A minibinder for the chi subunit of DNA polymerase III

The starting design was a 68-residue minibinder of three helices, modelled against the chi subunit of DNA polymerase III from Hyphomicrobiales. All structures described here, and all gains, losses and neutral effects, are computational estimates rather than measurements.

Target sequence: MTEVLFYQMTSQPLEKALPALLEKCLERKWKVVVQAAAPERIAALDDALWTYSDDSFLPHAADGDGAEETIWLTTTELNPNGAHVRVLVDGAQPPDLASYARALILFDGHDPEALDATRAQWRTLKSAGHEVTYWRQAEDGRWKREA

Starting binder sequence: QLSIKQQLRIKTIGRRFYKKNIAPFLSPEDAKAIDSIFVSIQQELLDKLYAGKGDDDDDFIDDLNKNQ

Predicted starting complex, target first:
Amino acid sequence: MTEVLFYQMTSQPLEKALPALLEKCLERKWKVVVQAAAPERIAALDDALWTYSDDSFLPHAADGDGAEETIWLTTTELNPNGAHVRVLVDGAQPPDLASYARALILFDGHDPEALDATRAQWRTLKSAGHEVTYWRQAEDGRWKREA
Amino acid sequence: QLSIKQQLRIKTIGRRFYKKNIAPFLSPEDAKAIDSIFVSIQQELLDKLYAGKGDDDDDFIDDLNKNQ
């Protein structure tokens, strides 16, 4: 079974929350696939990861076949680098998660359509037998468990 | 002279340039062999950067919250 974590972003935008999550993944020596719903969003996230810090860097790629990447950004459902962690952003629909140890679903807590879509994803993934938890971002940026 | 993170950035830039502008003009064997050198260097730098860090799934959210 896959541990699925829902991250409701409120006090920080995706461009800040995502690099922080990815740094913690790499500290654990995890490989990651980041899935977004649109190519324009992949391009924007690629740029954000190049510029998020003057003192830090996350090796990543959005092009190629993804096979030898630590962090691969894609709109596809593929897992070419054999990642056990999948991060879904911007409303991307989760593929079959059975091969992953962990899925991280980040969504905009200020968008009513994102909230509704996330509730539907929660029900679907819980019904599929995954262990799901829900985390809300507090005003100070900390993640607090809601469910 | 350069930090490990700066070295990772430079190597990632070089690998991106290589894959876009040089690899298409090589045999698949040669392109893969050269890319493997980039990948090995990247992995060595990551190993150095995160030396002493373990795979501890139970602390992930706590670690994330430490610097928020």

The binder's first helix lay across the target's Trp50 and Phe57, with basic side chains reaching target Asp46 and Glu69. Its second helix rested on target Pro59 and Thr70. An acidic binder loop then passed target Arg28 and led into the third helix, where Phe60, Ile61 and Leu64 covered a largely hydrophobic target surface including Leu5, Tyr7, Leu21, Trp30, Trp135 and Trp143. Each variant was built on, and compared with, the best design so far, called the incumbent.

Isoleucine in place of the binder's Lys5 was predicted to strengthen binding. In the first helix, the lysine had touched and hydrogen-bonded to target Ser56. Isoleucine gave up that bond but packed against target Asp55, Ser56 and Phe57, suggesting that nonpolar coverage was worth more here than an exposed hydrogen bond. This variant became the incumbent.

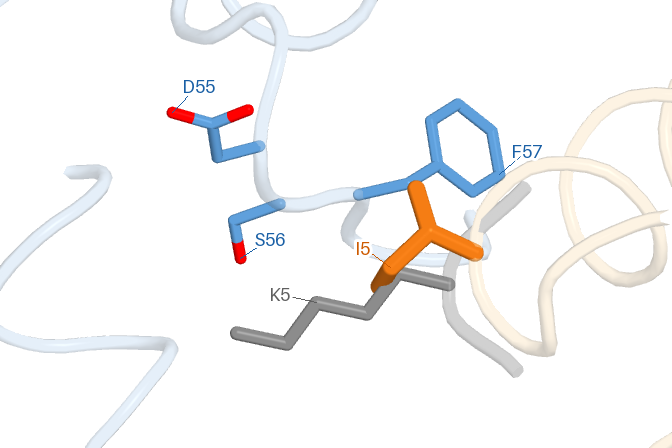
Isoleucine (orange, new) in place of binder Lys5 (gray, old), with target Asp55, Ser56 and Phe57 in blue. Throughout, dashed lines are the polar contacts of just the one model drawn; only those that persist from model to model count as bonds in the text.

Lysine in place of both Ile13 and Tyr50 of the binder, with arginine in place of Lys53, was predicted to be very harmful. Ile13 had rested on target Trp50, Tyr50 on target Leu26 and Glu27, and Lys53 on that same glutamate. All three replacements only grazed the target, and binder Arg9 lost its backbone hydrogen bonds. Trading two packing residues for flexible, charged ones probably contributed, and the variant was dropped.

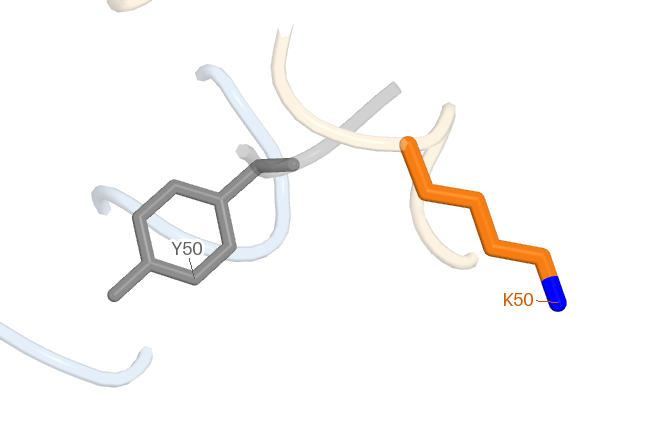
Lysine in place of binder Tyr50, with the old binder laid onto the new pose and no target residue near enough to draw.

A variant with valine in place of the binder's Ile5, asparagine in place of Asp56 and glutamate in place of Asp58 was predicted to leave binding about the same. The shorter valine kept target Asp55 and Ser56 but no longer reached Phe57. In the binder loop, position 56 lost a marginal touch on target Arg28, while position 58 still bonded to it through the backbone. The incumbent stayed.

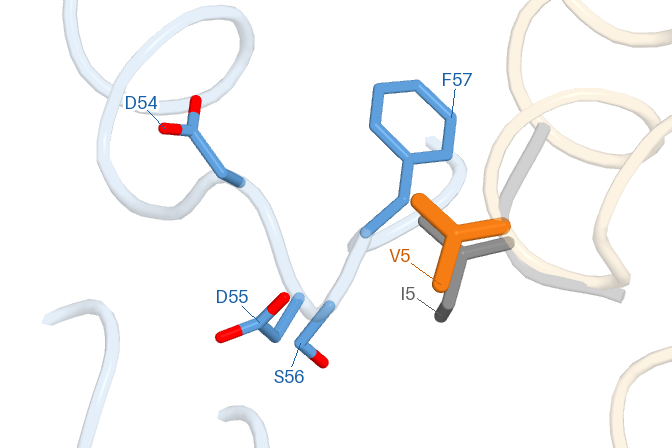
Valine in place of binder Ile5, beside target Asp54, Asp55, Ser56 and Phe57.

Phenylalanine in place of the binder's Thr12 was predicted to weaken binding. The ring kept the threonine's contacts with target Trp50 and Phe57 and added Pro59 and His60. However, binder Arg16 came off target Trp50, and binder Gln42 lost its hydrogen bond to target Thr70. The extra bulk apparently disturbed its neighbours, and the change was not kept.

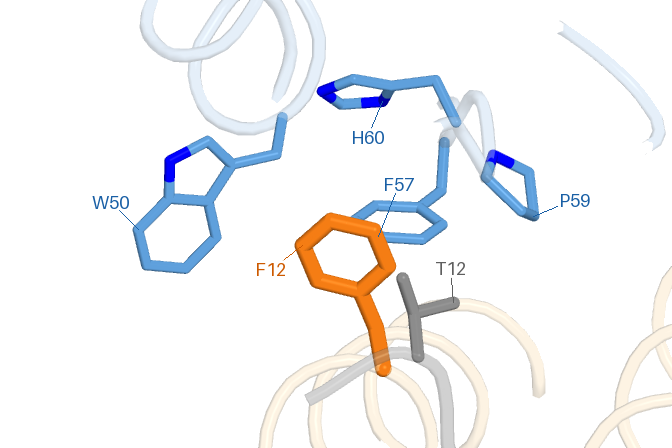
Phenylalanine in place of binder Thr12, among target Trp50, Phe57, Pro59 and His60.

Four binder changes came together: histidine in place of Arg9, lysine in place of Arg16, glutamate in place of Asp56 and histidine in place of Asn65. The set was predicted to be harmful. His9 packed on target Trp50 and Phe57 but lacked the arginine's hydrogen bonds to the backbone of Trp50 and Ser53. Lys16 kept the salt bridge to target Asp46 while losing Trp50 and the His60 backbone. His65 gained a bond to target Tyr7 but lost those to Arg142 and Trp143, and binder Glu56 remained peripheral. The lost hydrogen bonds were a plausible cause, though no single change could be blamed. None was retained.

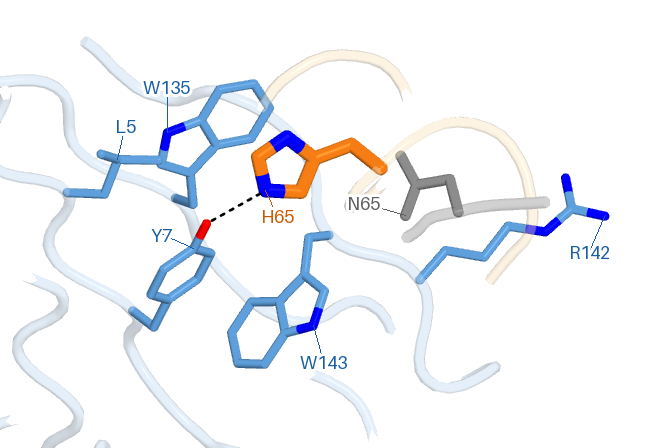
Histidine in place of binder Asn65, with target Leu5, Tyr7, Trp135, Arg142 and Trp143.

Glutamate in place of the binder's Gln42, asparagine in place of Asp56 and glutamate in place of Asp62 were together predicted to be helpful. Like the glutamine, Glu42 in the second helix packed on target Pro59 and bonded to Thr70, and the other two positions still had little or no contact. Elsewhere, binder Arg15 gained a bond to the backbone of target Ala67, and binder Asp63 settled against target Arg28. The changed residues' own contacts did not explain the gain. All three entered the incumbent.

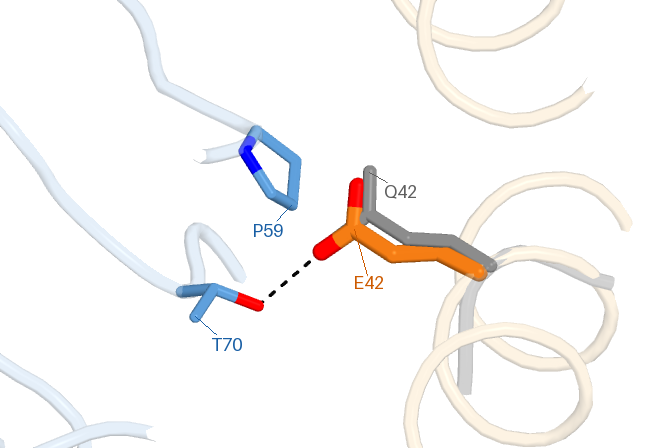
Glutamate in place of binder Gln42, next to target Pro59 and Thr70.

Tyrosine in place of both Arg9 and Thr12 of the binder, with tryptophan in place of Asp59, was predicted to weaken binding sharply. The tyrosines lay on target Trp50 and Phe57, Tyr12 also reached target Pro59 and His60, and Trp59 met target Trp135. Yet the backbone bonds made by Arg9 vanished, as did those from binder Arg16 to target His60 and from binder Arg15 to target Ala67. Aromatic bulk seemed a poor exchange for this polar network, and the incumbent stood.

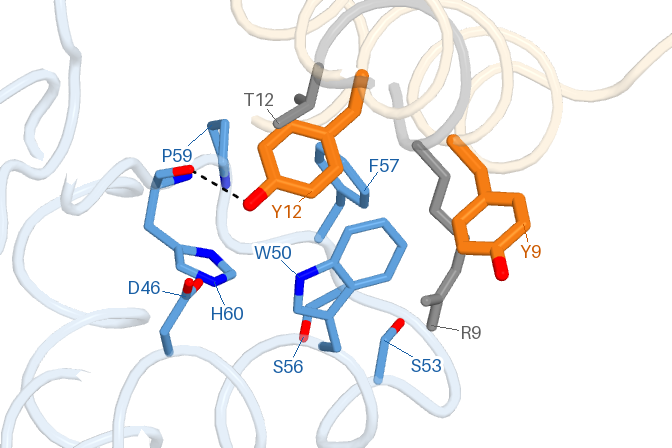
Tyrosines in place of binder Thr12 and Arg9, near target Asp46, Trp50, Ser53, Ser56, Phe57, Pro59 and His60.

Glutamate in place of the binder's Asp59 was predicted to be harmless but no help. Either acid at this loop position merely brushed target Arg28, and the change was not adopted.

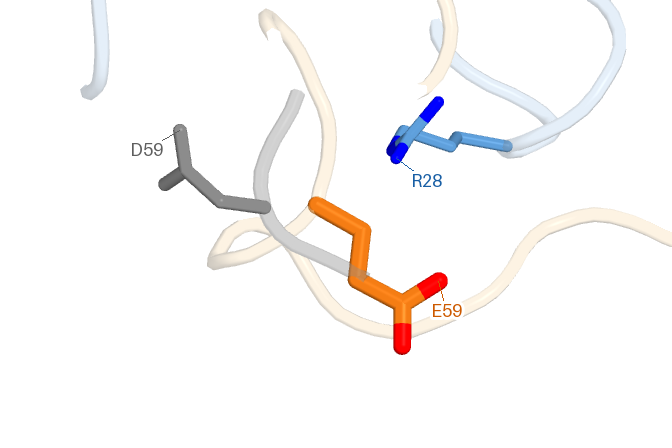
Glutamate in place of binder Asp59, near target Arg28.

With isoleucine in place of the binder's Arg15, binding was predicted to weaken. The arginine had reached from the first helix to form a salt bridge with target Glu69 and hydrogen bonds with the backbone of Ala67 and Glu68. Isoleucine made no lasting contact, presumably because this acidic loop called for a long, positive side chain. Arg15 stayed.

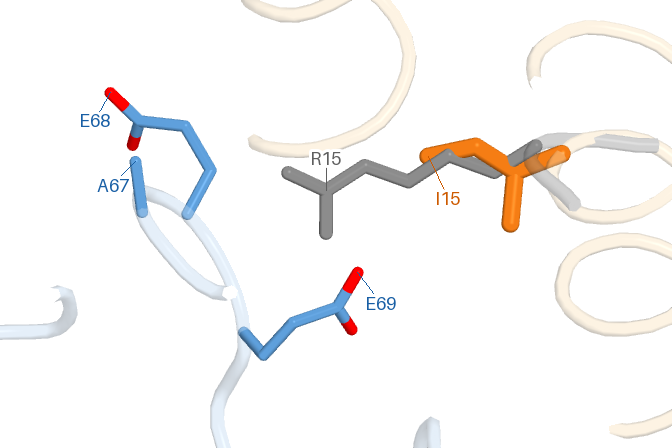
Isoleucine in place of binder Arg15, opposite target Ala67, Glu68 and Glu69.

Asparagine in place of the binder's Asp58 was predicted to be neutral. The backbone hydrogen bond to target Arg28 disappeared with no evident cost, suggesting that it contributed little. The incumbent was unchanged.

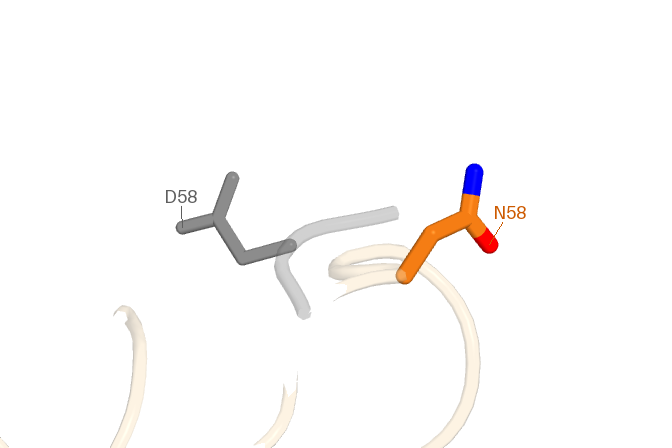
Asparagine in place of binder Asp58, with no target residue near enough to draw.

Lysine in place of the binder's Ile5, glutamine in place of Glu42 and leucine in place of Ile61 were jointly predicted to be harmful. Lys5 again contacted only target Ser56, while Gln42 and Leu61 kept their predecessors' partners. Binder Arg15 and Arg16 each lost a hydrogen bond. Undoing the earlier gain at position 5 could account for part of the decline, and the variant was discarded.

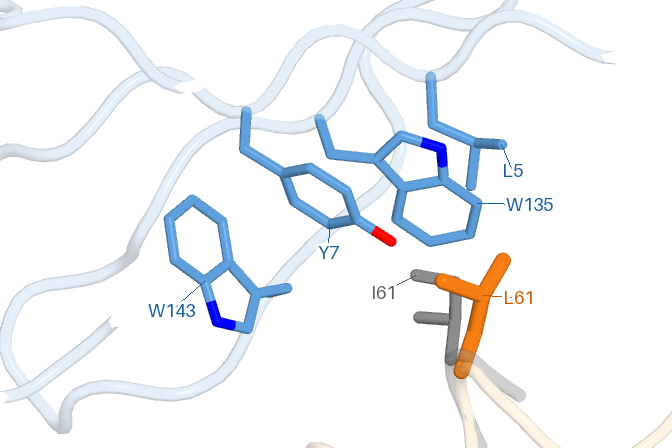
Leucine in place of binder Ile61, against target Leu5, Tyr7, Trp135 and Trp143.

Another variant carried asparagine in place of the binder's Arg9, tyrosine in place of Arg16, glutamine in place of Leu46 and phenylalanine in place of Ile61. It was predicted to be severely harmful. The complex could not be modelled reliably, so the new contacts were unknown. The changes removed both arginines flanking target Trp50, put a polar group where leucine had met target Pro59, and enlarged the residue facing target Tyr7 and Trp135. Any of these could have mattered, and none was kept.

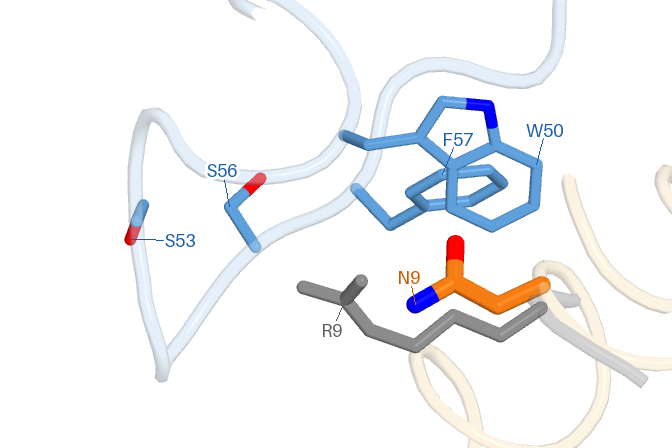
Asparagine in place of binder Arg9, with the variant laid onto the earlier pose beside target Trp50, Ser53, Ser56 and Phe57.

Glutamate in place of the binder's Asp63 was predicted to make little difference. In the third helix, the aspartate had formed salt bridges with target Lys24 and Arg28. Glutamate lost both and remained near the like-charged target Glu27, so the contacts did not explain the neutral result. Asp63 was retained.

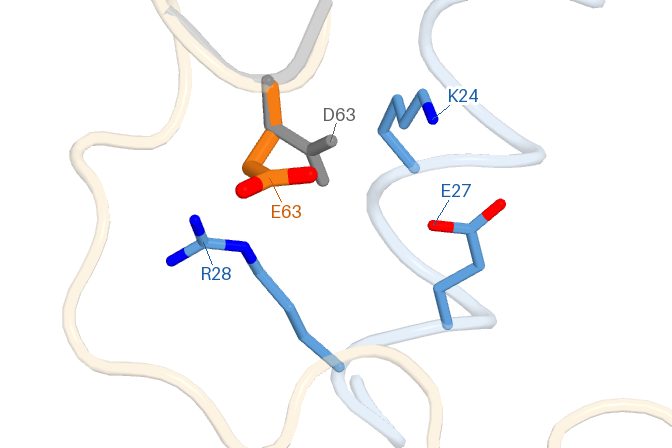
Glutamate in place of binder Asp63, near target Lys24, Glu27 and Arg28.

For threonine in place of the binder's Ile61, the prediction was stronger binding. Isoleucine had packed on target Leu5, Tyr7 and Trp135. Threonine left Leu5, kept the other two, added Trp143 and hydrogen-bonded to Tyr7. Its small, branched side chain probably suited a site that was aromatic but also offered a hydroxyl partner. This became the incumbent.

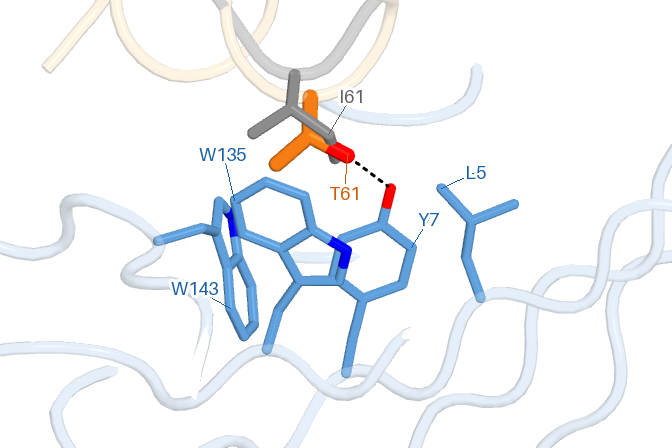
Threonine in place of binder Ile61, among target Leu5, Tyr7, Trp135 and Trp143.

On this background, glutamate in place of the binder's Asp59 was again predicted to be neutral. The longer side chain reached target Trp135 but, like the aspartate, sat near the negative charge of target Glu3. It was not taken up.

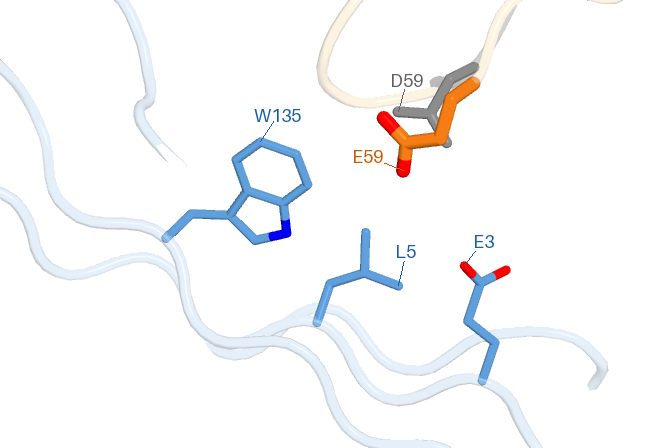
Glutamate in place of binder Asp59, with target Glu3, Leu5 and Trp135.

Serine in place of the binder's Thr12, leucine in place of Thr61 and alanine in place of Asn65 were predicted, as a group, to weaken binding. Serine still touched target Trp50 and Phe57. Leucine regained target Leu5 but lost Tyr7 and Trp143, and alanine kept only a backbone bond to target Arg142. Two binder positions had thus let go of target Trp143 and shed hydrogen bonds, a likely cost. The incumbent held.

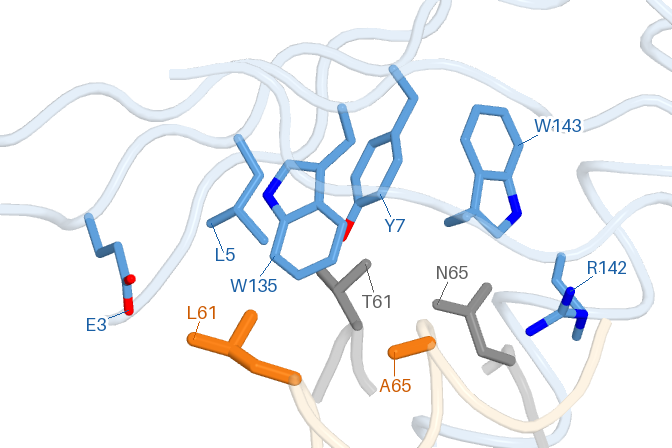
Leucine in place of binder Thr61 and alanine in place of Asn65, with target Glu3, Leu5, Tyr7, Trp135, Arg142 and Trp143.

Glutamate in place of the binder's Asp47 was predicted to be harmless. A salt bridge from the second helix to target Lys29 faded to a glancing contact, apparently at little cost. With nothing gained, the change was set aside.

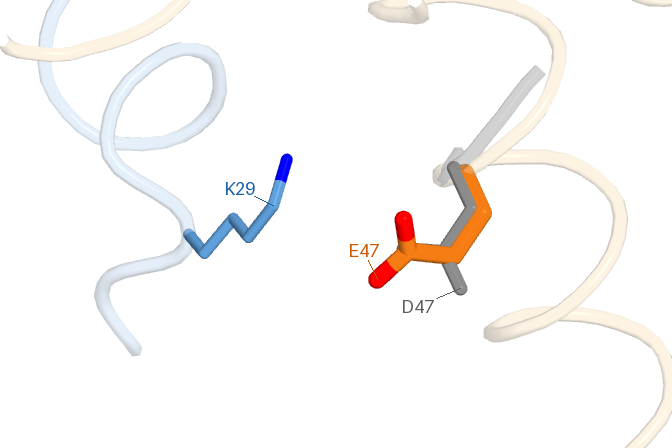
Glutamate in place of binder Asp47, near target Lys29.

Glutamate in place of the binder's Asp58 left predicted binding essentially unchanged. The bond to target Arg28 persisted, as expected for one made by the binder's backbone. The incumbent remained.

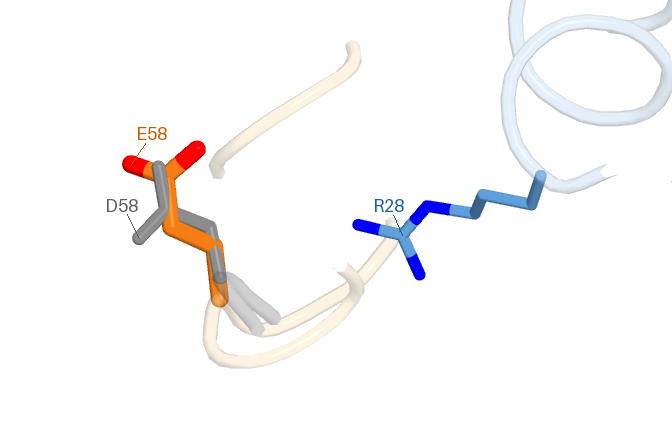
Glutamate in place of binder Asp58, beside target Arg28.

Asparagine in place of the binder's Lys11, with glutamate in place of each of Asp47, Asp58 and Asp59, was predicted to strengthen binding. Lys11 had only skimmed target Pro59, and asparagine made no stable contact. Glu47 bridged to target Lys29, Glu58 kept the backbone bond to target Arg28, and Glu59 reached target Trp135. Binder Gln43 also gained a hydrogen bond to target Thr70. Each glutamate had been neutral alone and Asn11 was never tested separately, so the gain could not be assigned. All four were kept.

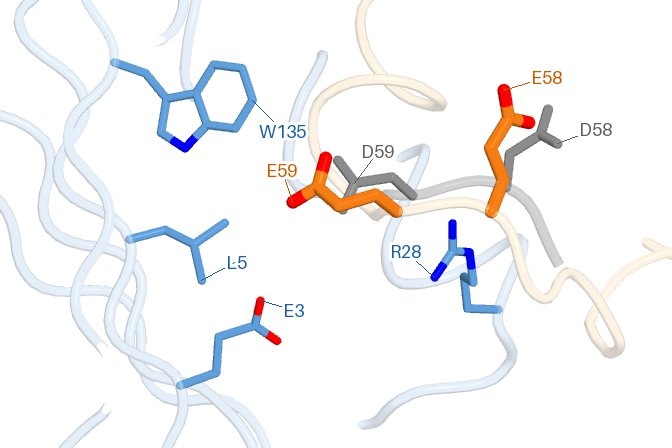
Glutamates in place of binder Asp59 and Asp58, with target Glu3, Leu5, Arg28 and Trp135.

That variant was the best overall, with a confidently modelled interface and predicted binding far stronger than the starting design's. It carried Ile5, Asn11, Glu42, Glu47, Asn56, Glu58, Glu59, Thr61 and Glu62.

Final binder sequence: QLSIIQQLRINTIGRRFYKKNIAPFLSPEDAKAIDSIFVSIEQELLEKLYAGKGDNDEEFTEDLNKNQ

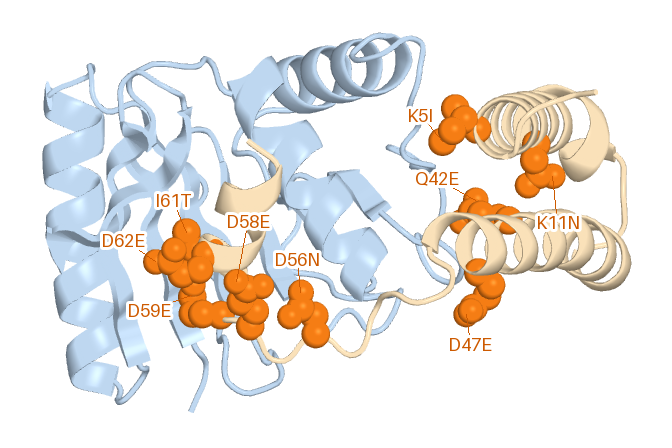
The whole final complex, with the target pale blue, the binder pale orange and side chains that differ from the start as orange spheres.

Around the target's Trp50 and Phe57, the predictions favored compact packing residues on the binder's first helix: isoleucine or perhaps valine at 5, threonine at 12 and isoleucine at 13. They also favored arginines at binder positions 9 and 16, bonding to the target backbone and, from 16, to Asp46, and at 15, facing target Glu69. On the second helix, the best models kept binder Leu46 on target Pro59 and binder Tyr50 on target Leu26 and Glu27.

On the third helix, the predictions favored threonine at 61 for target Tyr7, with Asn65 bonding to target Arg142 and Trp143. Binder Phe60 and Leu64 covered the neighbouring hydrophobic surface, although neither was varied. Conservative changes at binder positions 47, 58, 59 and 63 mattered little individually. The predictions argued against an aromatic ring at binder position 12 and the loss of Arg15. From combined changes only, they also argued against replacing Arg9 or Arg16, or putting lysines where the binder's Ile13 and Tyr50 packed.